# Fitting a minibinder to a phage capsid protein

Our target was a phage major capsid protein, the building block of a bacterial virus's shell. The site lay mainly along its N-terminal helix, where leucines, isoleucines and methionine run between glutamines and lysines.

Here is the target sequence, possibly a single domain: MEKLLDHTLQRQLADQNAKIDKLTALIEKMTVGQLVQTTPCQQILQPINAPSTVNNAPVTNTTIVVNAWDGDHRIGVELAHIMAAFAENAKLREYARLGDHELTDPEIAPPYVTELLMDLTKRAHATPEARNIYLNPRRADQALVHKNSGQWEVLPLAEATRLLFDGVAATIHRTTMSADERRQLPLEAQNALSIAGMLYDDEPEEYARRAKAPMMAHLENCRTTTIVET

And here is the starting binder, a helical protein of 85 residues: MTQLEKLIKYYGLDSVEDAIEELLNAYDGKTFNIANKYFDAVEKVLSRKPSEITAEELEQAKENLKYASGQVNKIRLLHREVMKL

Predicted structure:
């Protein structure tokens, strides 16, 4: 312990980080030097211009039995969702390929961790019976959640987002702590997943705050999709 | 579970004592001597003109840098959490 208290290791780490930064910059230059010309891209996916509907009724007029917010099924993230996220989401593949320095960097990592949390939320909400939360159409800062009683209850959107992400993080931790489950992921994804869980635990309210806009968009898309499917 | 315990599991270590041993190996320079071999190999590839290296050589250099950077960051993260004890 006394050897670790002096500045020797700290100085060695600073020297190594300087080498990493230099070589990272050189790789970026080399990558640009091999760049092919970008073809101009006609955008577009315009958002479909969904009408703004003022609808006070919960989306439960259907025969679909919705999972309860206050049971064990608040959000149903599974290993298969994590596997699909890293296979299909290019941003999460990019995160998995970062070095450990970048994976934990407070200037780099937070958008990737937010993307992971949001991607898994969207996958868990893929079917109507999993959609136990919607925006309150009268108050944009509130969510409506489906309780085990069959009633819909109002929560602040920030609290609801944090509770969803707590559920997502619980599956992340179970996956990374179980050798049988984590081995089903590529090694780089195992690393990224473990670090993301640690970063979320350090600042859960910050990640809920970062996700406010994408969560609002996601829940509005869920409401629109549920209406069409019923 | 503490952040140090999560790092210990992530890096395949058995205990806090193993984490401290990793830091002492780095303090003695052993970890960084190995990392420097990887950094030297990456630098050699990157000292060439872009037209002179293949996409495969560039990808290998990226992987070598990622591996060596990961070893350095392992030491940084373990040191940060051990110093909280």
């Amino acid at each position: 312990m006394e050897k670790l208290l002096d500045h020797t290791l700290q100085r060695q780490l600073a020297d190594q980080n300087a080498k990493i930064d230099k070589l990272t910059a050189l790789i970026e230059k080399m990558t640009v030097g091999q760049l092919v010309q970008t073809t101009p891209c006609q955008q577009i996916l315009q958002p479909i211009n969904a009408p703004s509907t003022v609808n006070n009724a919960p989306v439960t007029n259907t025969t679909i039995v919705v999972n309860a917010w206050d049971g064990d099924h608040r959000i149903g993230v599974e290993l298969a969702h994590i596997m699909a996220a890293f296979a299909e989401n290019a941003k999460l593949r990019e995160y998995a390929r970062l070095g450990d320095h970048e994976l934990t960097d407070p200037e780099i990592a937070p958008p990737y961790v937010t993307e992971l949390l949001m991607d898994l939320t969207k996958r868990a909400h893929a079917t109507p019976e999993a959609r136990n939360i919607y925006l309150n159409p009268r108050r944009a800062d509130q969510a409506l959640v489906h309780k085990n009683s069959g009633q819909w209850e109002v929560l602040p959107l920030a609290e609801a987002t944090r509770l969803l992400f707590d559920g997502v993080a619980a599956t992340i931790h179970r996956t990374t702590m179980s050798a049988d489950e984590r081995r089903q992921l590529p090694l780089e994804a195992q690393n990224a997943l473990s670090i993301a869980g640690m970063l979320y635990d350090d600042e859960p309210e910050e990640y809920a705050r970062r996700a406010k806009a994408p969560m609002m968009a996601h829940l509005e898309n869920c409401r629109t999709t549920t209406i069409v499917e019923t | 579970m503490t952040q140090l315990e999560k790092l210990i599991k992530y890096y395949g270590l058995d205990s806090v004592e193993d984490a401290i041993e990793e830091l002492l190996n780095a303090y003695d320079g052993k970890t960084f001597n190995i990392a420097n071999k990887y950094f030297d190999a990456v630098e050699k590839v990157l000292s060439r003109k872009p037209s002179e290296i293949t996409a495969e050589e560039l990808e290998q250099a990226k992987e070598n840098l990622k591996y060596a950077s990961g070893q350095v960051n392992k030491i940084r993260l373990l040191h940060r959490e051990v110093m909280k004890l």

Every structure and change in binding that I describe was computed, and none was measured. All edits were to the binder, and each mutant was made from, and compared with, the best design so far.

## Along the target's N-terminal helix

We began with K49→R, L58→P, K66→Y and N73→F. Where these edits were made, predicted affinity fell sharply. Binder L58 had rested on target M30, which binder K49 only grazed, and the other edited residues had no steady partner. The mutant could not be placed reliably. Proline may have disrupted helix 4, though its effect was not isolated.

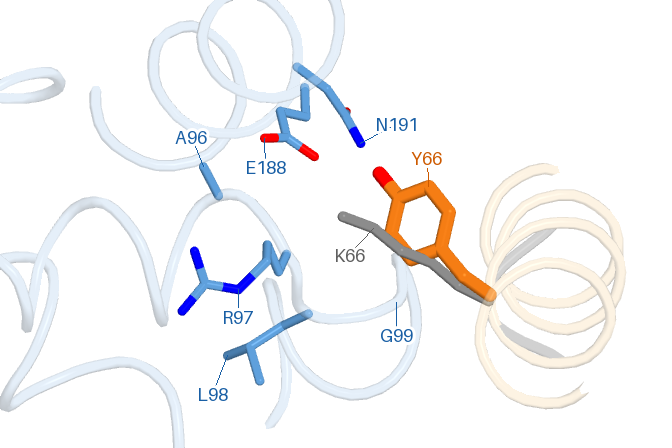
K66→Y near target R97, E188 and N191, with the old side chain gray, the new one orange and target residues blue, as in all the close-ups. In every panel, a dashed line is a polar contact in that particular model; the text counts only contacts that most of the models share.

After K9→M, L23→V, V72→G and I75→M, the modelled interface was far less stable. Binder L23 had packed against target L4 and L9, binder V72 against target Q16 and I20, and binder I75 against target L9 and L13. No convincing complex remained. Glycine removes a side chain and loosens a helix, so it is one reasonable suspect.

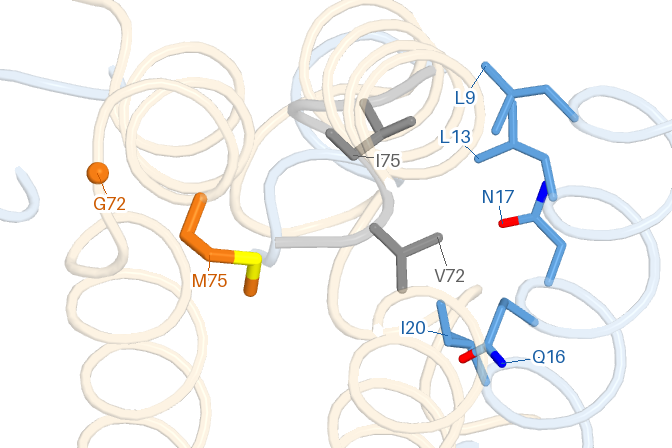
V72→G and I75→M beside target L9, L13, Q16 and I20.

With I20→V and L58→S, affinity was expected to decrease. The serine still reached target M30, while the valine lost isoleucine's faint touch on target M1 and L4. The binder shifted, and its L23 and L24 let go of target L4. Smaller side chains probably covered this greasy surface less well.

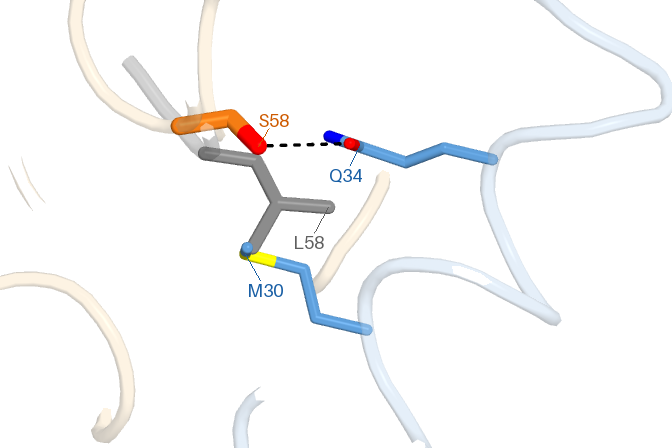
L58→S beside target M30 and Q34.

Where K6→D and Y10→N were made, computed affinity slipped. Neither position held the target steadily before or after, so direct contacts don't explain it. The binder did move, its H79 gaining a hydrogen bond to target D6 as its L24 left target K3 and L4.

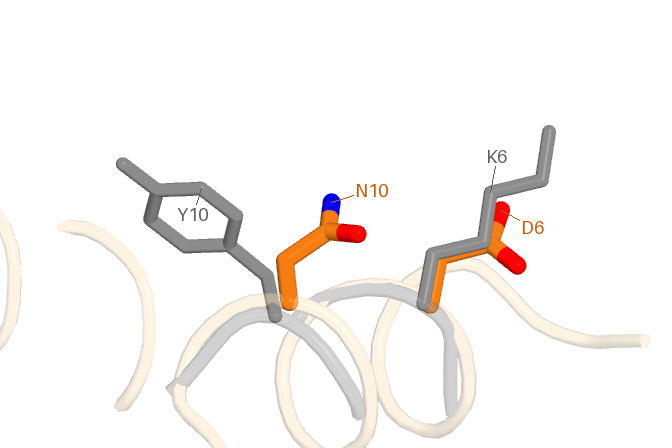
K6→D and Y10→N, with no target residue near enough to draw.

The interface after L7→M and L24→A was predicted to be less stable. Binder L7 had leaned on target M198, and binder L24 on target K3 and L4. Neither replacement kept a steady contact. Alanine was presumably too short, and flexible methionine may have settled less readily than leucine.

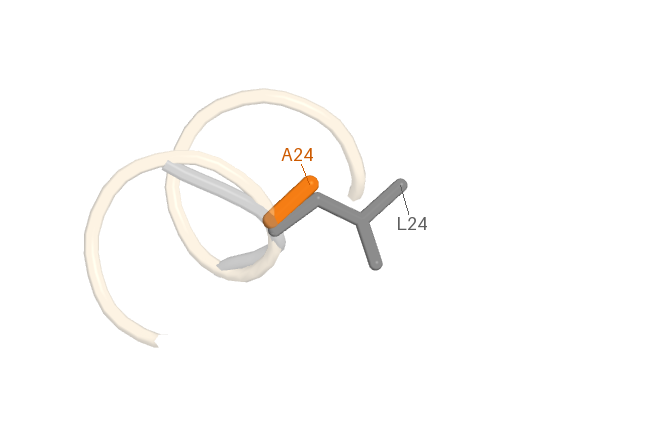
L24→A, with no target residue within drawing range.

The next mutant carried V42→W, K62→I, L65→W and K66→R, and its expected affinity decreased steeply. Binder V42, K62 and L65 had together covered target L23, T24 and I27. Now there was no dependable binding arrangement. My reading is that the tryptophans overfilled a closely packed stretch, though neither was tried alone.

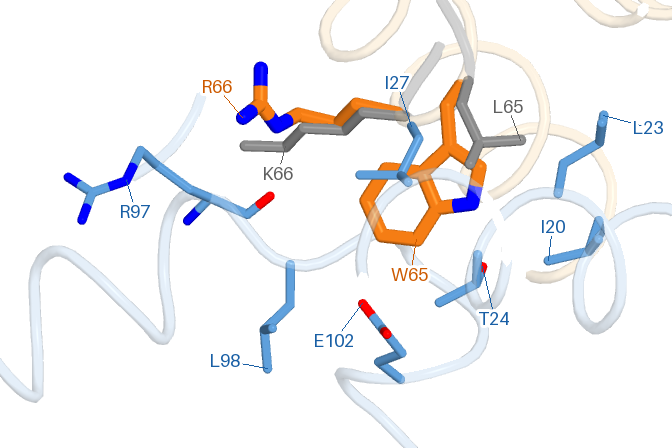
L65→W and K66→R near target I20, L23, T24, I27 and E102.

Where Y10→D and R76→K were made, predicted affinity dropped. Binder position 10 still had no steady partner, and the lysine lay against target L13 as the arginine had. The cost may have come from the accompanying shift, in which binder helix 2 lost packing against target K3 and L4.

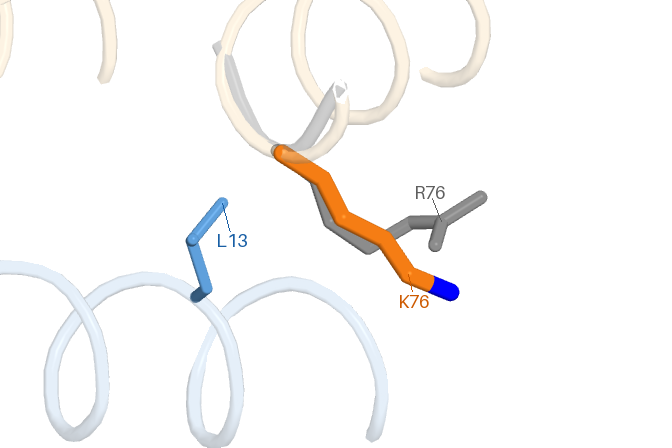
R76→K beside target L13.

After A26→L and F32→Y, the computed interface was much less stable. Binder F32 had nestled among target L9, Q12, L13 and Q16, with binder A26 just brushing the same patch. The mutant found no reliable seat. Perhaps this spot had no room for a leucine, or no partner for a buried tyrosine hydroxyl.

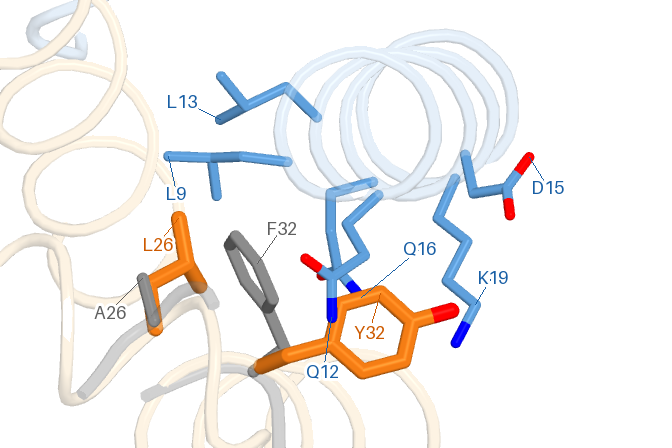
A26→L and F32→Y among target L9, Q12, L13 and Q16.

With N36→F, F39→L, R48→Y and R76→K, affinity was predicted to decrease greatly. Binder N36 had hydrogen-bonded to target Q16 and K19, and binder F39 had spanned target K19, I20 and L23. Phenylalanine cannot make those hydrogen bonds, and leucine offers less surface than a ring, which may be why no trustworthy complex emerged. The starting binder remained the best design so far.

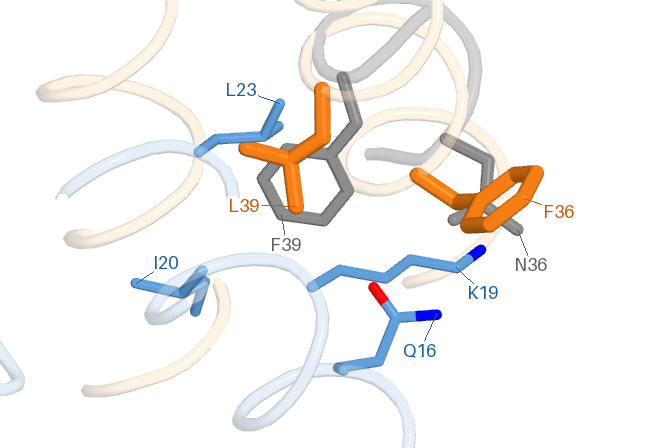
N36→F and F39→L facing target Q16, K19, I20 and L23.

## Binder helices 4 and 1

Where I53→V and H79→L were made, the binder's predicted affinity climbed. The valine preserved both the packing on target M30 and the backbone hydrogen bond to target Q34. At binder position 79, histidine had touched target L9 and hydrogen-bonded to the backbone of target L4. Leucine gave up that bond and lay against target L9 and Q10 as the binder shifted. A nonpolar side chain plausibly suited this leucine-rich patch, but the credit cannot be divided. Both edits were carried forward.

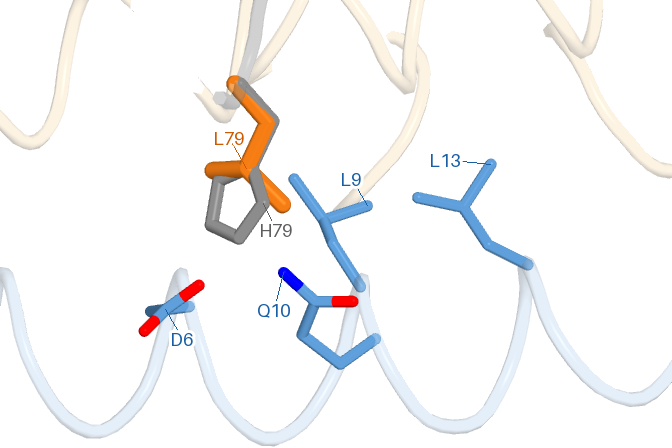
H79→L beside target D6, L9, Q10 and L13.

The modelled interface after Q3→K and K6→Y was about as stable as before. Neither original residue had a steady partner. The new lysine formed a salt bridge with target D202, while the tyrosine stayed unengaged. An exposed ion pair may do little more than repay the cost of shedding water. This mutant was set aside.

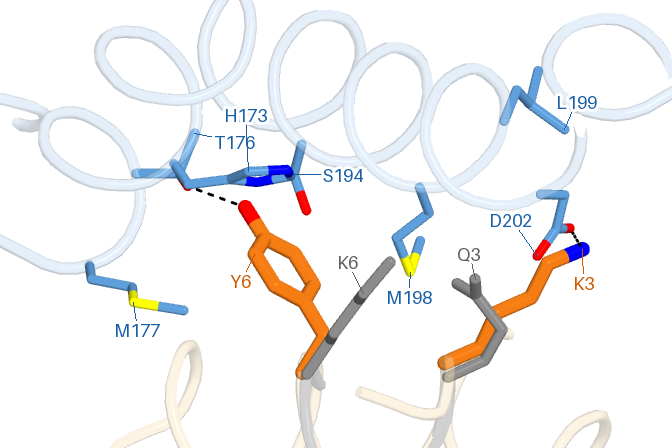
Q3→K and K6→Y near target M198, L199 and D202.

With L65→I and R76→K, expected affinity decreased. Isoleucine kept target L23 and I27 but lost target T24, and lysine still met target L13. As the binder moved, its E43 lost the salt bridge to target K22. Isoleucine branches close to the backbone and may have fitted this helix less well, although R76→K had now appeared in three losing mutants, never alone.

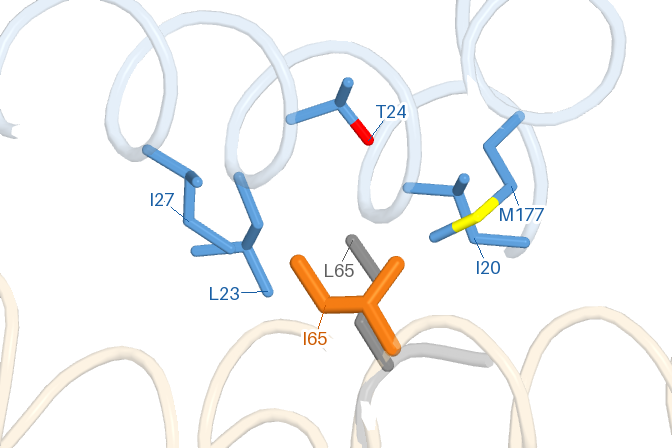
L65→I beside target I20, L23, T24 and I27.

Where F32→P and L58→F were made, computed affinity slipped. The new phenylalanine extended its reach from target M30 to target I27 and T31. Proline, however, abandoned target L9, Q12, L13 and Q16, and binder N36 lost its hydrogen bond to target K19. Wider coverage at one end apparently did not make up for the missing ring at the other.

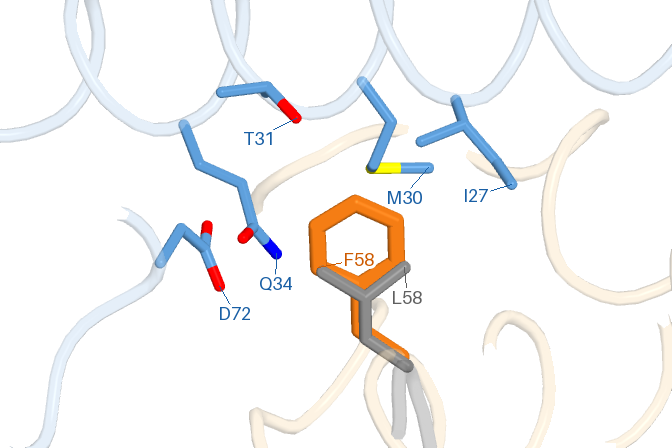
L58→F beside target I27, M30, T31 and Q34.

After Q3→K, K6→Y, S51→N and R76→M, the interface was predicted to be more stable. The binder shifted, and its previously idle positions 3 and 6 engaged a second surface. The lysine packed against target D100 and I195 and hydrogen-bonded to target N191. The tyrosine lay on target T104, M198 and L199, with hydrogen bonds to target D202 and the M198 backbone. Methionine kept arginine's contact with target L13 and added target R182, while asparagine lost serine's backbone hydrogen bond to target Q37.

Remember that Q3→K and K6→Y had made no clear difference by themselves, so the gain needed at least one of the other edits. Possibly, removing a positive charge near target R182 let helix 1 settle in. This mutant became the best design so far.

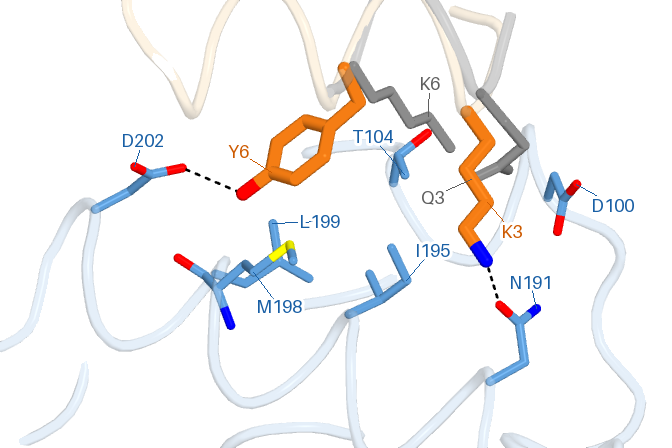
Q3→K and K6→Y among target D100, T104, N191, I195, M198, L199 and D202.

## The rim and the patch around target L9

With M1→R and K49→R, predicted affinity decreased sharply. The backbone of binder M1 had hydrogen-bonded to target T104, and binder K49 had only skimmed target M30. The mutant could not be positioned with confidence, which those modest contacts hardly explain. K49→R had also been in the very first mutant, so even that conservative edit cannot be cleared.

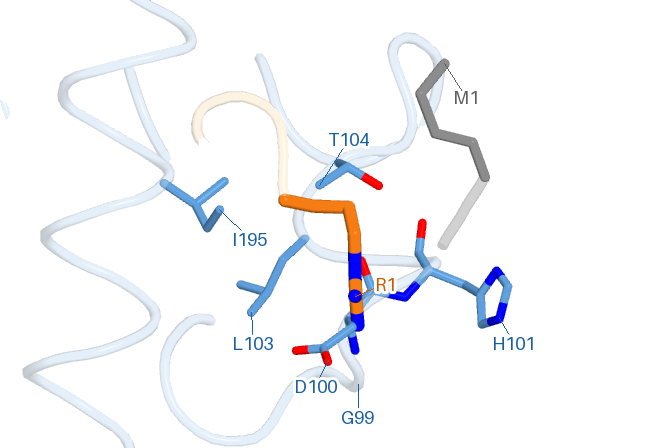
M1→R near target D100, H101, T104 and I195.

Where I75→Q and L79→A were made, modelled affinity plunged. Binder I75 and L79 had covered target L9, Q10 and L13. Glutamine now scarcely reached target L13, and alanine scarcely reached target L9. The salt bridge from binder E43 to target K22 also went. A polar side chain and a short one probably left this hydrophobic patch poorly buried.

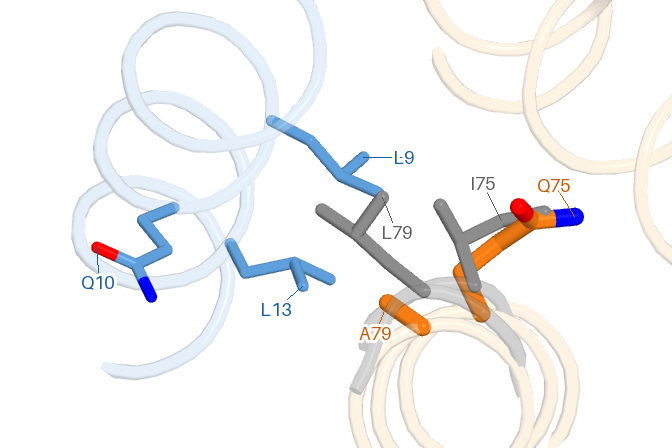
I75→Q and L79→A opposite target L9, Q10 and L13.

The computed interface after K3→F and L24→M was less stable. Phenylalanine lost the lysine's hold on target D100, N191 and I195, and methionine traded packing on target K3 for a glancing touch on target L5. Binder M1 and Y6 also lost contacts with target T104, suggesting that the lysine had helped to seat helix 1.

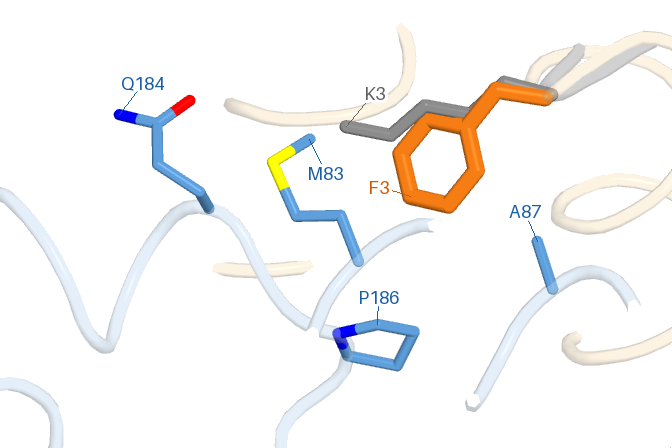
K3→F near target M83, A87, Q184 and P186.

With S47→K and R80→S, affinity was expected to increase. Neither position touched the target steadily before or after, so their contacts offer no explanation. Elsewhere, binder Y6 gained a hydrogen bond to the backbone of target L199. Losing an arginine near target R182 may have eased repulsion, but that is conjecture. Both edits were kept.

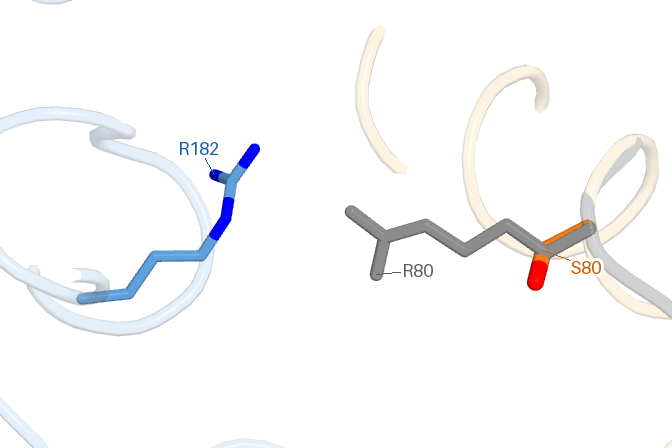
R80→S near target R182.

## The whole interface

That mutant was the best design overall, predicted to bind far better than the start. It carried Q3→K, K6→Y, S47→K, S51→N, I53→V, R76→M, H79→L and R80→S.

Here is its sequence: MTKLEYLIKYYGLDSVEDAIEELLNAYDGKTFNIANKYFDAVEKVLKRKPNEVTAEELEQAKENLKYASGQVNKIMLLLSEVMKL

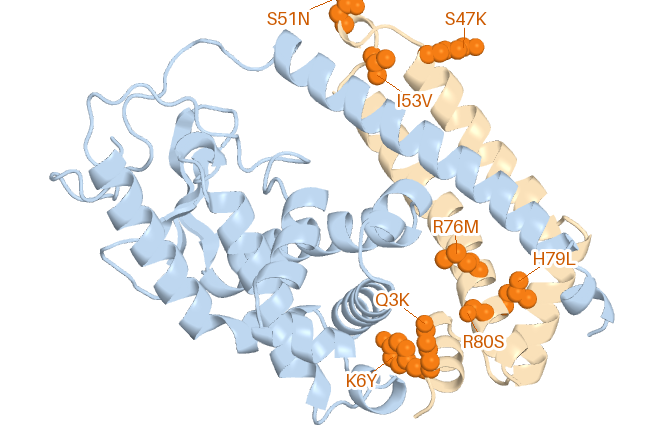
The final complex, with the target pale blue, the binder pale orange and side chains that differ from the start as orange spheres.

So what did this target want? The predictions favored a continuous hydrophobic face along its N-terminal helix. Binder F32, I75 and L79 covered the patch around target L9 and L13. Binder F39, V42, L46, L65 and V72 followed the stretch from target I20 to I27, and binder V53 and L58 met target M30. Polar partners lined the edge, with binder N36 reaching target Q16 and K19, and binder E43 pairing with target K22.

They also favored a second foothold around target N191 to D202, using lysine at binder position 3 and tyrosine at 6, side chains that can both pack and hydrogen-bond. That pair paid off only alongside binder N51 and M76. Uncharged residues at binder positions 76 and 80, near target R182, were also part of the predicted gains.

As for what to avoid, remember that edits always came in groups. With that caution, the predictions went against mutants that put proline or glycine in the contacting helices, crowded binder positions 26 and 32 or 42 and 65, or gave up hydrophobic anchors such as binder I75 and L79 for small or polar side chains.